Shaping a minibinder for a Nonlabens 3-oxoacyl-ACP synthase

How does a small protein grip a surface where oily side chains lie among polar groups and stretches of bare backbone? It has to shelter the oily parts from water while offering hydrogen bonds to the polar groups it covers. That is the problem posed by this site on 3-oxoacyl-ACP synthase from Nonlabens.

The target sequence, which may be one domain of the protein: MNHQELLEFKQQVHQACMALVQSQLDTIQKSLDELMEAKSSETKSSAGDKYETGMAMIQNQEELYKRQRADARSRQNKLKSISPTTQLTKADKGALILSSLGNFYICIGLGKVVVEGHEVYVISIESPLGKSLKGKQCGEELTFNGKTSSIENVV

The starting minibinder, 79 residues long: MSKIEKFIEQFIKNAQPETEEELKFVEEMKKEVKTKEDLIKYHARYLRYAYTGAPPSAGYTMDAYELAKKEVDEFYKNN

Here is the predicted structure of the unmutated complex.
């Protein structure tokens, strides 16, 4: 890929990340909606202790889903704050990095995604790999997981 | 030394654990890994953490498991 194609690819990767995070939020919201429907349709049992225990379990699950939703919203906000059109020469938030170890997009920790038939690891700058990449430029070496490779491109 | 012990020793050298969470993970790994499958699962938790920043207690994804399995299998073949 030439430089312009890499910049367009970075924007496509960013859009794929946005779609993935939104899908995660939609799934959590659906689970929460279903739990709220189950909660509202629950009829009082013949034993009050069993009703209280069942309601406590539902409330605990509700709290879990709400926490997951808050975490996903926070990740979405982080992703929205990163401009995929900004060209970078050093590995930092918003950089797409090509190396012999793989392709990396630094924004939030989403793991492996496939975009236009290419594998990209979407990573946080705060992860061990993100920390080892931070500040590096094209031509510099990266050592990770016992393997050393060179950074071939940063955009 | 067993293959498990050899792998963990190399893992620590490569990972160079520093944070409280990383050191805690390594201690758990030393205590809990008994089988090759345990080793793959623990390595997968670390790989997910190392790539994404997701804490090791959050588990692993299938892509991290596949990478971990490949690396452990290769280590077993060569050691």
């Amino acid at each position: 890929m030439n430089h312009q194609e890499l910049l367009e690819f970075k924007q496509q990767v960013h859009q794929a990340c946005m779609a993935l995070v939104q899908s995660q939020l939609d799934t959590i919201q659906k689970s929460l909606d279903e739990l709220m429907e189950a909660k509202s349709s629950e009829t009082k049992s013949s034993a009050g202790d069993k009703y209280e225990t069942g309601m406590a379990m539902i409330q605990n699950q509700e709290e879990l889903y709400k926490r997951q939703r808050a975490d996903a919203r926070s990740r979405q906000n982080k992703l929205k704050s990163i401009s995929p059109t900004t060209q970078l020469t050093k590995a930092d938030k918003g950089a797409l990095i090509l190396s012999s170890l793989g392709n990396f997009y630094i924004c939030i920790g989403l793991g492996k995604v496939v975009v236009e038939g290419h594998e990209v690891y979407v990573i946080s700058i705060e992860s061990p790999l993100g920390k080892s990449l931070k500040g590096k430029q094209c031509g510099e070496e990266l050592t990770f997981n016992g393997k050393t490779s060179s950074i071939e491109n940063v955009v | 030394m067993s293959k498990i012990e050899k792998f963990i020793e190399q893992f620590i050298k490569n990972a160079q654990p520093e944070t409280e969470e990383e050191l805690k993970f390594v201690e758990e790994m030393k205590k809990e890994v008994k089988t090759k499958e345990d080793l793959i699962k623990y390595h997968a938790r670390y790989l997910r953490y190392a790539y994404t920043g997701a804490p090791p207690s959050a588990g692993y994804t299938m892509d991290a498991y596949e990478l971990a399995k490949k690396e452990v299998d290769e280590f077993y073949k060569n050691n």

All structures and binding outcomes here come from computational prediction, not from measurement. Every substitution is in the binder, and each mutant is made from and compared with the template, meaning the best design so far.

Which is predicted to bind more tightly, the p.Asn14Ser mutant or the template? The template. Asn14, in binder helix 1, rests against target Asn145 and Gly146. The shorter serine trades that packing for a hydrogen bond to the Gly146 backbone, which apparently does not make up the loss.

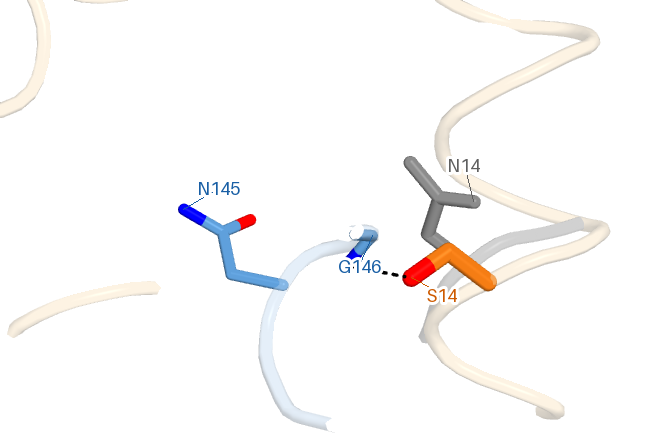
The p.Asn14Ser substitution, with the old side chain in gray, the new one in orange, and target Asn145 and Gly146 in blue. Only one of the repeated predictions is pictured each time, with dashes for its possible hydrogen bonds; the text counts only contacts that most of the models share.

What do p.Glu22Ser and p.Ala50Met do to the modelled strength of the complex? They weaken it greatly. Glu22 in binder helix 2 only grazes target Pro128. Ala50 in helix 3 lies against target Pro128 and Phe144, and its backbone hydrogen-bonds to target Ser127 and Leu129. The mutant cannot be placed reliably on the target. Position 50 is the likelier cause, given its closer involvement, but the effects are not separated.

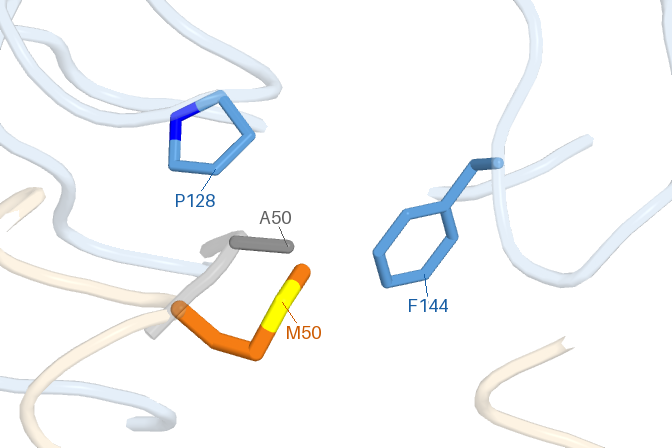
The p.Ala50Met substitution beside target Pro128 and Phe144.

Keep or toss p.Tyr49Met? Toss; predicted binding is far worse. Tyr49 in binder helix 3 leans on target Pro128, and with methionine no dependable binding arrangement emerges. Aromatic rings pair well with proline, and a flexible chain may be a poor replacement for that flat face.

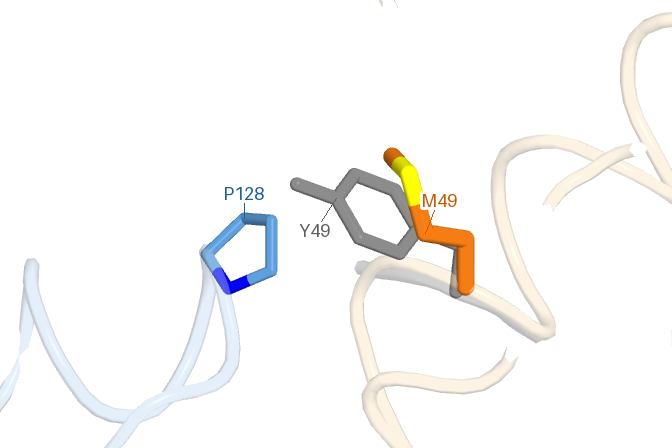
The p.Tyr49Met substitution beside target Pro128.

What are p.Ala50Phe and p.Gly53His likely to do to binding? They are predicted to diminish it sharply. Binder Ala50 sits against target Pro128 and Phe144, while Gly53, in the following loop, brushes target Ser127. Both substitutions add bulk, but the mutant's placement is too uncertain to show which one causes trouble.

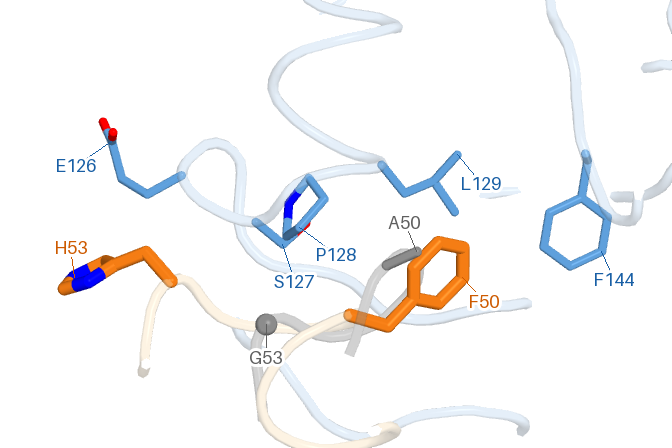
The p.Ala50Phe and p.Gly53His substitutions with target Ser127, Pro128, Leu129 and Phe144.

Tighter or looser binding after p.Tyr51Phe? Much looser, by prediction. Tyr51 in binder helix 3 nestles among target Tyr121, Leu129 and Phe144, with its backbone hydrogen-bonded to target Ser127. Phenylalanine lacks only the hydroxyl, yet no trustworthy complex results. The contacts do not explain this, since that hydrogen bond does not use the hydroxyl.

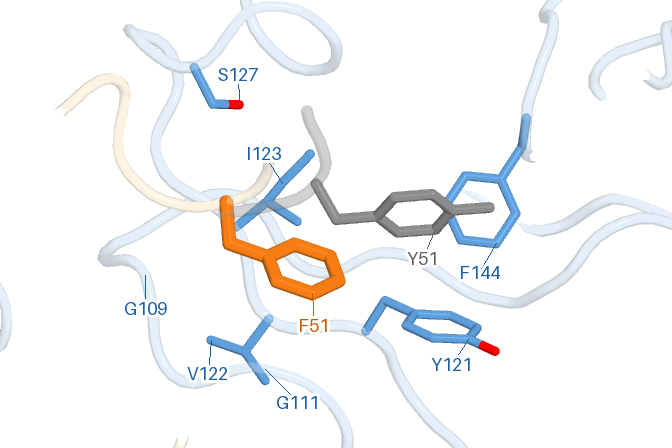
The p.Tyr51Phe substitution among target Tyr121, Ile123, Ser127 and Phe144.

Between the p.Thr52Gln mutant and the template, which is expected to hold the target better? The template, by far. Thr52, at the end of binder helix 3, lies against target Gly109, whereas the glutamine mutant has no clear placement. Glycine leaves the target's backbone exposed, and compact threonine may suit so close an approach.

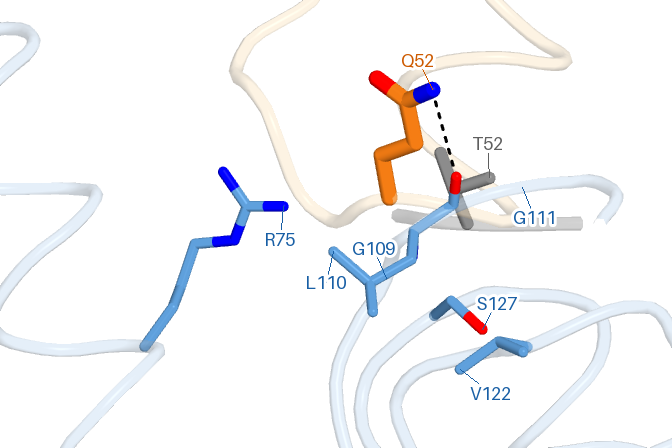
The p.Thr52Gln substitution near target Arg75, Gly109, Leu110 and Gly111.

How do p.Leu47Glu and p.Tyr51Val affect the computed strength of the complex? They weaken it severely. Leu47 in binder helix 3 just reaches target Asn145, while Tyr51 covers the target's hydrophobic patch around Leu129. The new contacts cannot be read with confidence. Losing the ring, adding a nearby charge, or both could be responsible.

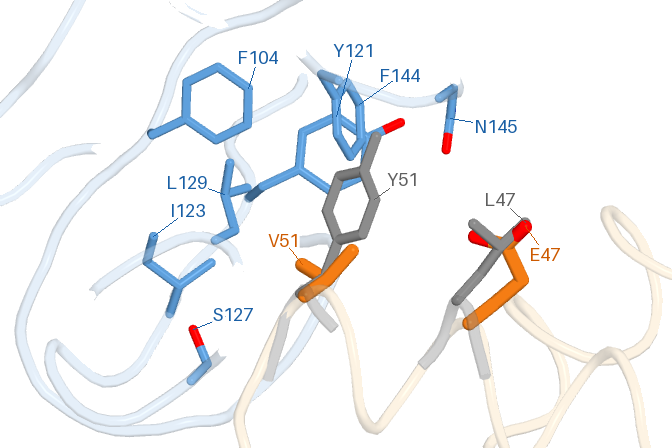
The p.Leu47Glu and p.Tyr51Val substitutions with target Tyr121, Leu129, Phe144 and Asn145.

Should p.Thr52Met with p.Glu71Asn be kept or tossed? Tossed; modelled binding falls steeply. In the template, Thr52 meets target Gly109, and Glu71 in helix 4 hydrogen-bonds to target Asn145. Disturbing both contacts at once may be why this mutant finds no convincing position.

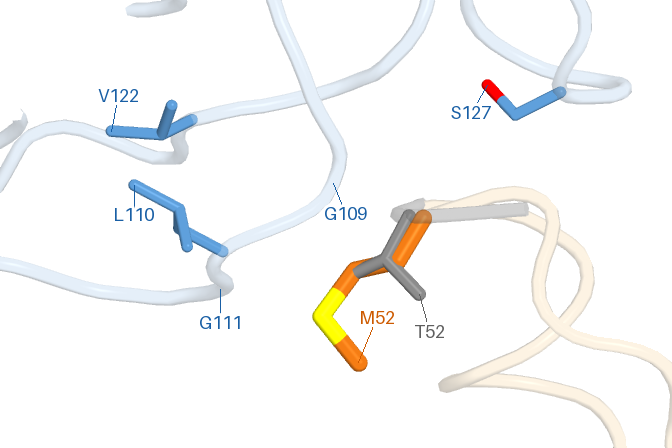
The p.Thr52Met substitution of the double mutant, near target Gly109, Leu110 and Gly111.

What is p.Ala50Leu likely to do to binding? A large loss is predicted. Alanine fits against target Pro128 and Phe144, but with leucine the binder's position becomes uncertain. Leucine's branched shape may fit badly here and disturb the adjoining backbone hydrogen bonds.

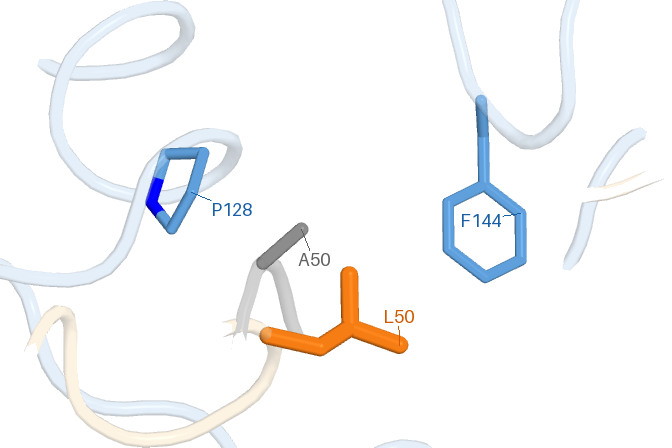
The p.Ala50Leu substitution beside target Pro128 and Phe144.

Is binding tighter or looser with p.Thr52Met alone? Looser, in the prediction. Threonine touches target Gly109, and methionine extends along Leu110 and Gly111 as well, so a wider contact is not necessarily a better one. The loss is milder than with p.Glu71Asn included, suggesting that binder Glu71 is useful in this template.

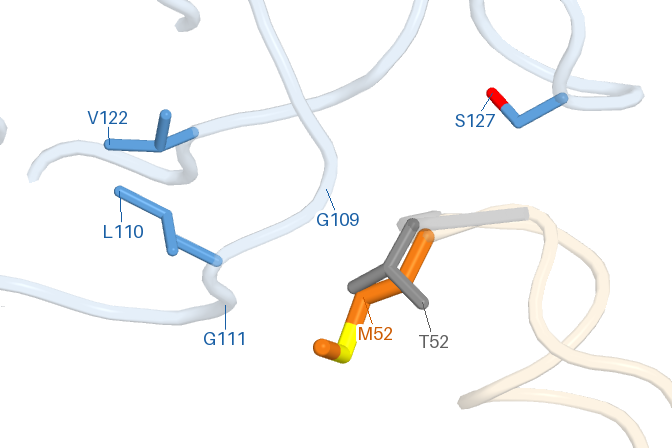
The lone p.Thr52Met substitution near target Gly109, Leu110 and Gly111.

Which has the tighter predicted grip, the template or a mutant carrying p.His43Tyr and p.Met62Glu? The mutant, which becomes the template. His43 in binder helix 3 hardly reaches target Asn145, but the longer tyrosine hydrogen-bonds to it, while binder Glu71 loses its own bond there. Position 62 in helix 4 has no lasting target contact before or after. The contacts point to Tyr43, although neither substitution is tested alone.

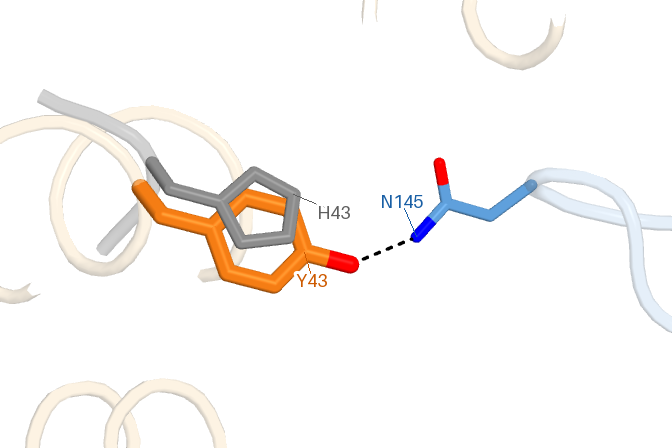
The p.His43Tyr substitution beside target Asn145.

What happens to the strength of the complex with p.Ala15Leu and p.Tyr49Trp? It is predicted to drop greatly. Ala15 in binder helix 1 has no regular target partner, Tyr49 rests on target Pro128, and the mutant cannot be positioned with any certainty. Tryptophan may fit the proline poorly, or leucine may disturb the binder's own fold.

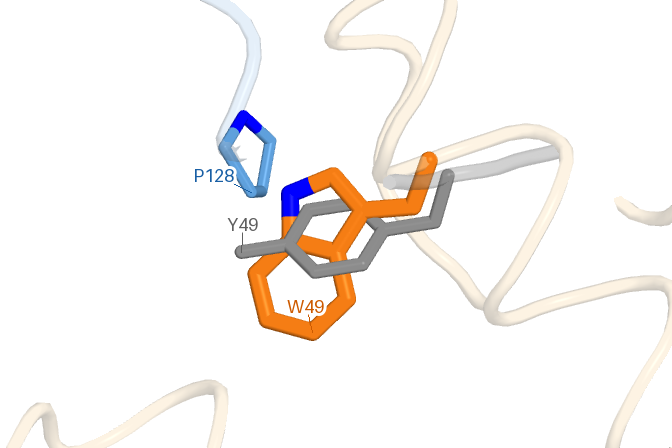
The p.Tyr49Trp substitution beside target Pro128.

Keep or toss the pair p.Tyr51Glu and p.Thr52Ser? Toss; computed binding is far worse. The pair removes the binder's ring from target Tyr121, Leu129 and Phe144 and trims the residue facing target Gly109, leaving no reliable complex. Burying a charge in that oily patch is probably costly, though serine may share the blame.

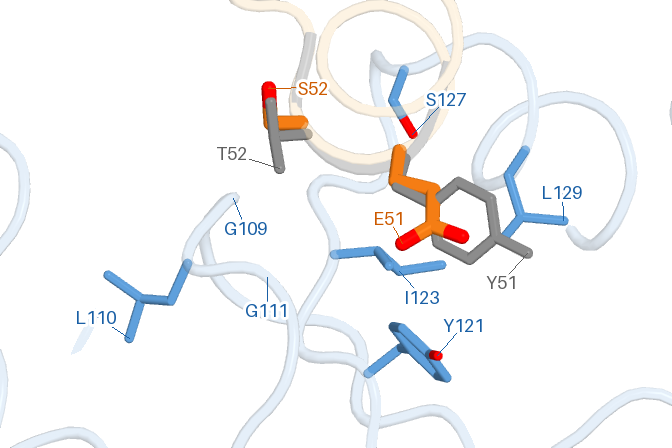
The p.Tyr51Glu and p.Thr52Ser mutant laid onto the template's pose, with target Gly109, Tyr121, Ile123 and Leu129.

What is the likely effect of p.Glu18Lys with p.Ala50Tyr? Predicted binding is enhanced, and both join the template. Position 18, in a binder loop, makes no persistent target contact either way. Tyr50 keeps the contact with target Pro128 and the backbone bond to Leu129, and gives up alanine's contacts with Ser127 and Phe144. It also presses against target Leu129 and hydrogen-bonds to the backbone of Thr143.

Nearby, binder Leu47, Tyr51 and Leu67 gain contacts with target Asn145, Gly111 and Phe144 respectively, while binder Asn14 leaves Asn145. Position 50 evidently can hold a large residue. The hydroxyl may be what sets tyrosine apart from methionine, leucine and phenylalanine, but the template and accompanying substitutions differ too.

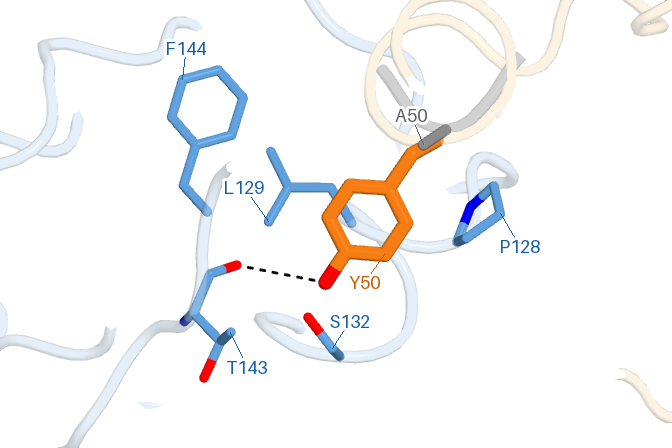
The p.Ala50Tyr substitution with target Pro128, Leu129, Ser132, Thr143 and Phe144.

Tighter or looser after p.Ala64Phe? Tighter, as modelled, and the substitution is carried forward. Ala64 in binder helix 4 has no consistent target contact, whereas phenylalanine reaches target Gly111 and Tyr121, plausibly covering surface that alanine leaves open. Binder Leu47 shifts from target Asn145 to Phe144, and binder Tyr51 from target Gly111 to Phe104. Binder Asn14 returns to target Asn145, and Tyr50 loses its bond to target Thr143, so that bond seems dispensable.

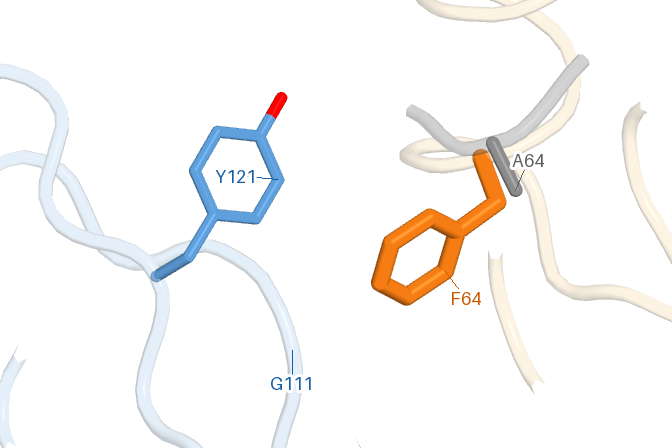
The p.Ala64Phe substitution beside target Gly111 and Tyr121.

Set the mutant with p.Phe64Val and p.Leu67Glu against the template: which is predicted to bind more tightly? The template, by a wide margin. Both helix 4 residues originally lie on target Tyr121. Valine falls short of the target, and glutamate meets target Lys112 instead. Binder Tyr50 and Tyr51 gain backbone hydrogen bonds, but Tyr43, Leu47 and Tyr51 lose target Asn145, Phe144 and Phe104 respectively. Bringing opposite charges together apparently cannot repay the lost hydrophobic cover.

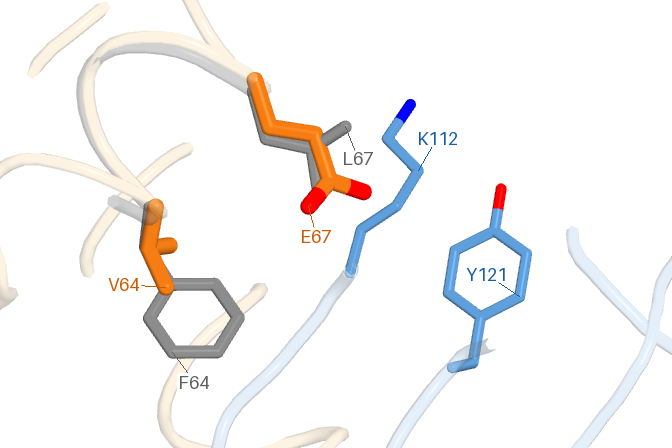
The p.Phe64Val and p.Leu67Glu substitutions with target Lys112 and Tyr121, the old binder laid onto the new pose.

What does p.Thr52Tyr do to the predicted strength of the complex? It weakens it greatly. The ring contacts target Arg75 in place of Gly109, and the binder again loses the contacts of Tyr43, Leu47 and Tyr51 with target Asn145, Phe144 and Phe104. Such scattered losses suggest that bulk here nudges all of helix 3 out of position.

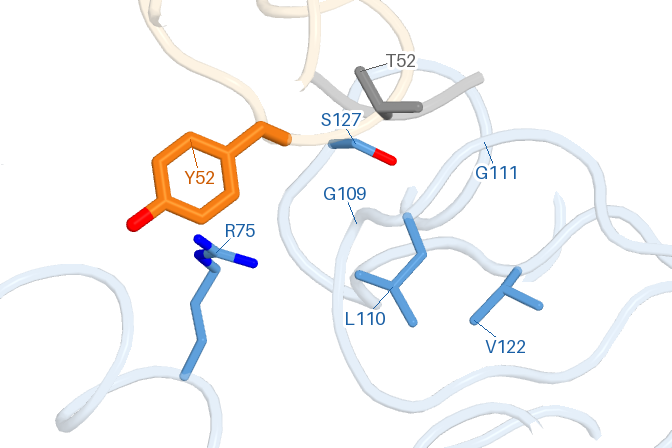
The p.Thr52Tyr substitution near target Arg75, Gly109, Leu110 and Gly111.

Keep or toss p.Tyr51Val with p.Thr52His? Toss; expected binding is much worse. Binder Tyr51 touches target Phe104, Tyr121, Ile123, Leu129 and Phe144, while valine retains only Ile123 and the backbone bond to target Ser127. Histidine merely skims the target around Gly109. Binder Tyr50 regains its bond to target Thr143, but Leu47 loses target Phe144. Uncovering the hydrophobic patch is a plausible cause, though histidine may also contribute.

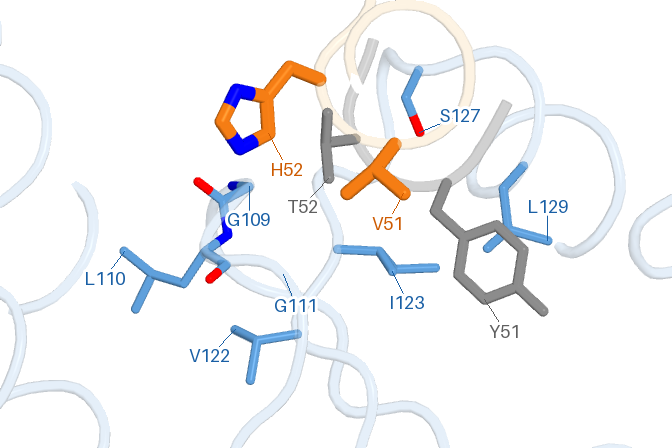
The p.Tyr51Val and p.Thr52His substitutions with target Gly109, Ile123, Ser127 and Leu129.

Which design comes out best overall? The one carrying p.Glu18Lys, p.His43Tyr, p.Ala50Tyr, p.Met62Glu and p.Ala64Phe. It is predicted to bind far better than the starting design, and its interface is modelled with confidence.

Its sequence: MSKIEKFIEQFIKNAQPKTEEELKFVEEMKKEVKTKEDLIKYYARYLRYYYTGAPPSAGYTEDFYELAKKEVDEFYKNN

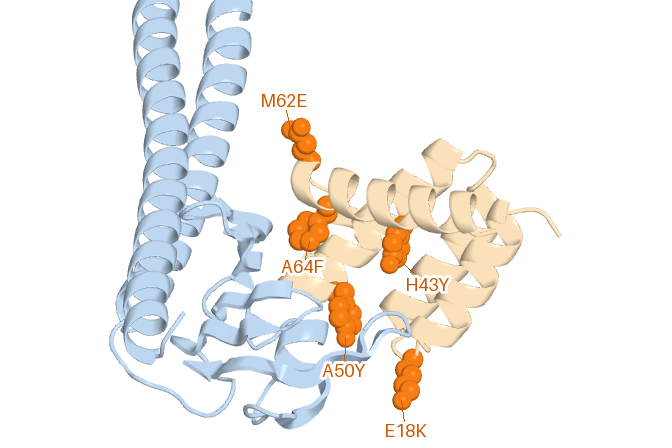
The whole final complex, with the target in pale blue, the binder in pale orange and the side chains that differ from the start as orange spheres.

What, then, does this target want from a binder? The predictions favor aromatic cover for its hydrophobic surface. In binder helix 3, Tyr49 and Tyr50 lie against target Pro128, Tyr50 also meets Leu129 and Phe144 in the final model, and Tyr51 spans the target patch from Phe104 and Tyr121 to Phe144. Binder Leu47 adds cover at target Phe144, and Phe64 and Leu67 do so at target Tyr121. Facing target Gly109, compact Thr52 fares better than every alternative tried.

Around that core, the predictions favor hydrogen bonds. The binder backbone at positions 50 and 51 bonds to target Leu129 and Ser127, and binder Asp63 to the backbone of target Lys112. Binder Asn14, Tyr43 and Glu71, whose bond is present again in the final model, all engage target Asn145. Binder Lys18 and Glu62 have no demonstrated role at the interface.

The predictions argue against serine at binder position 14, methionine at 49, leucine at 50, longer or bulkier side chains at 52, and replacing Tyr51, even with phenylalanine. They also disfavor exchanging the hydrophobic pair at 64 and 67 for a small residue and a charged one.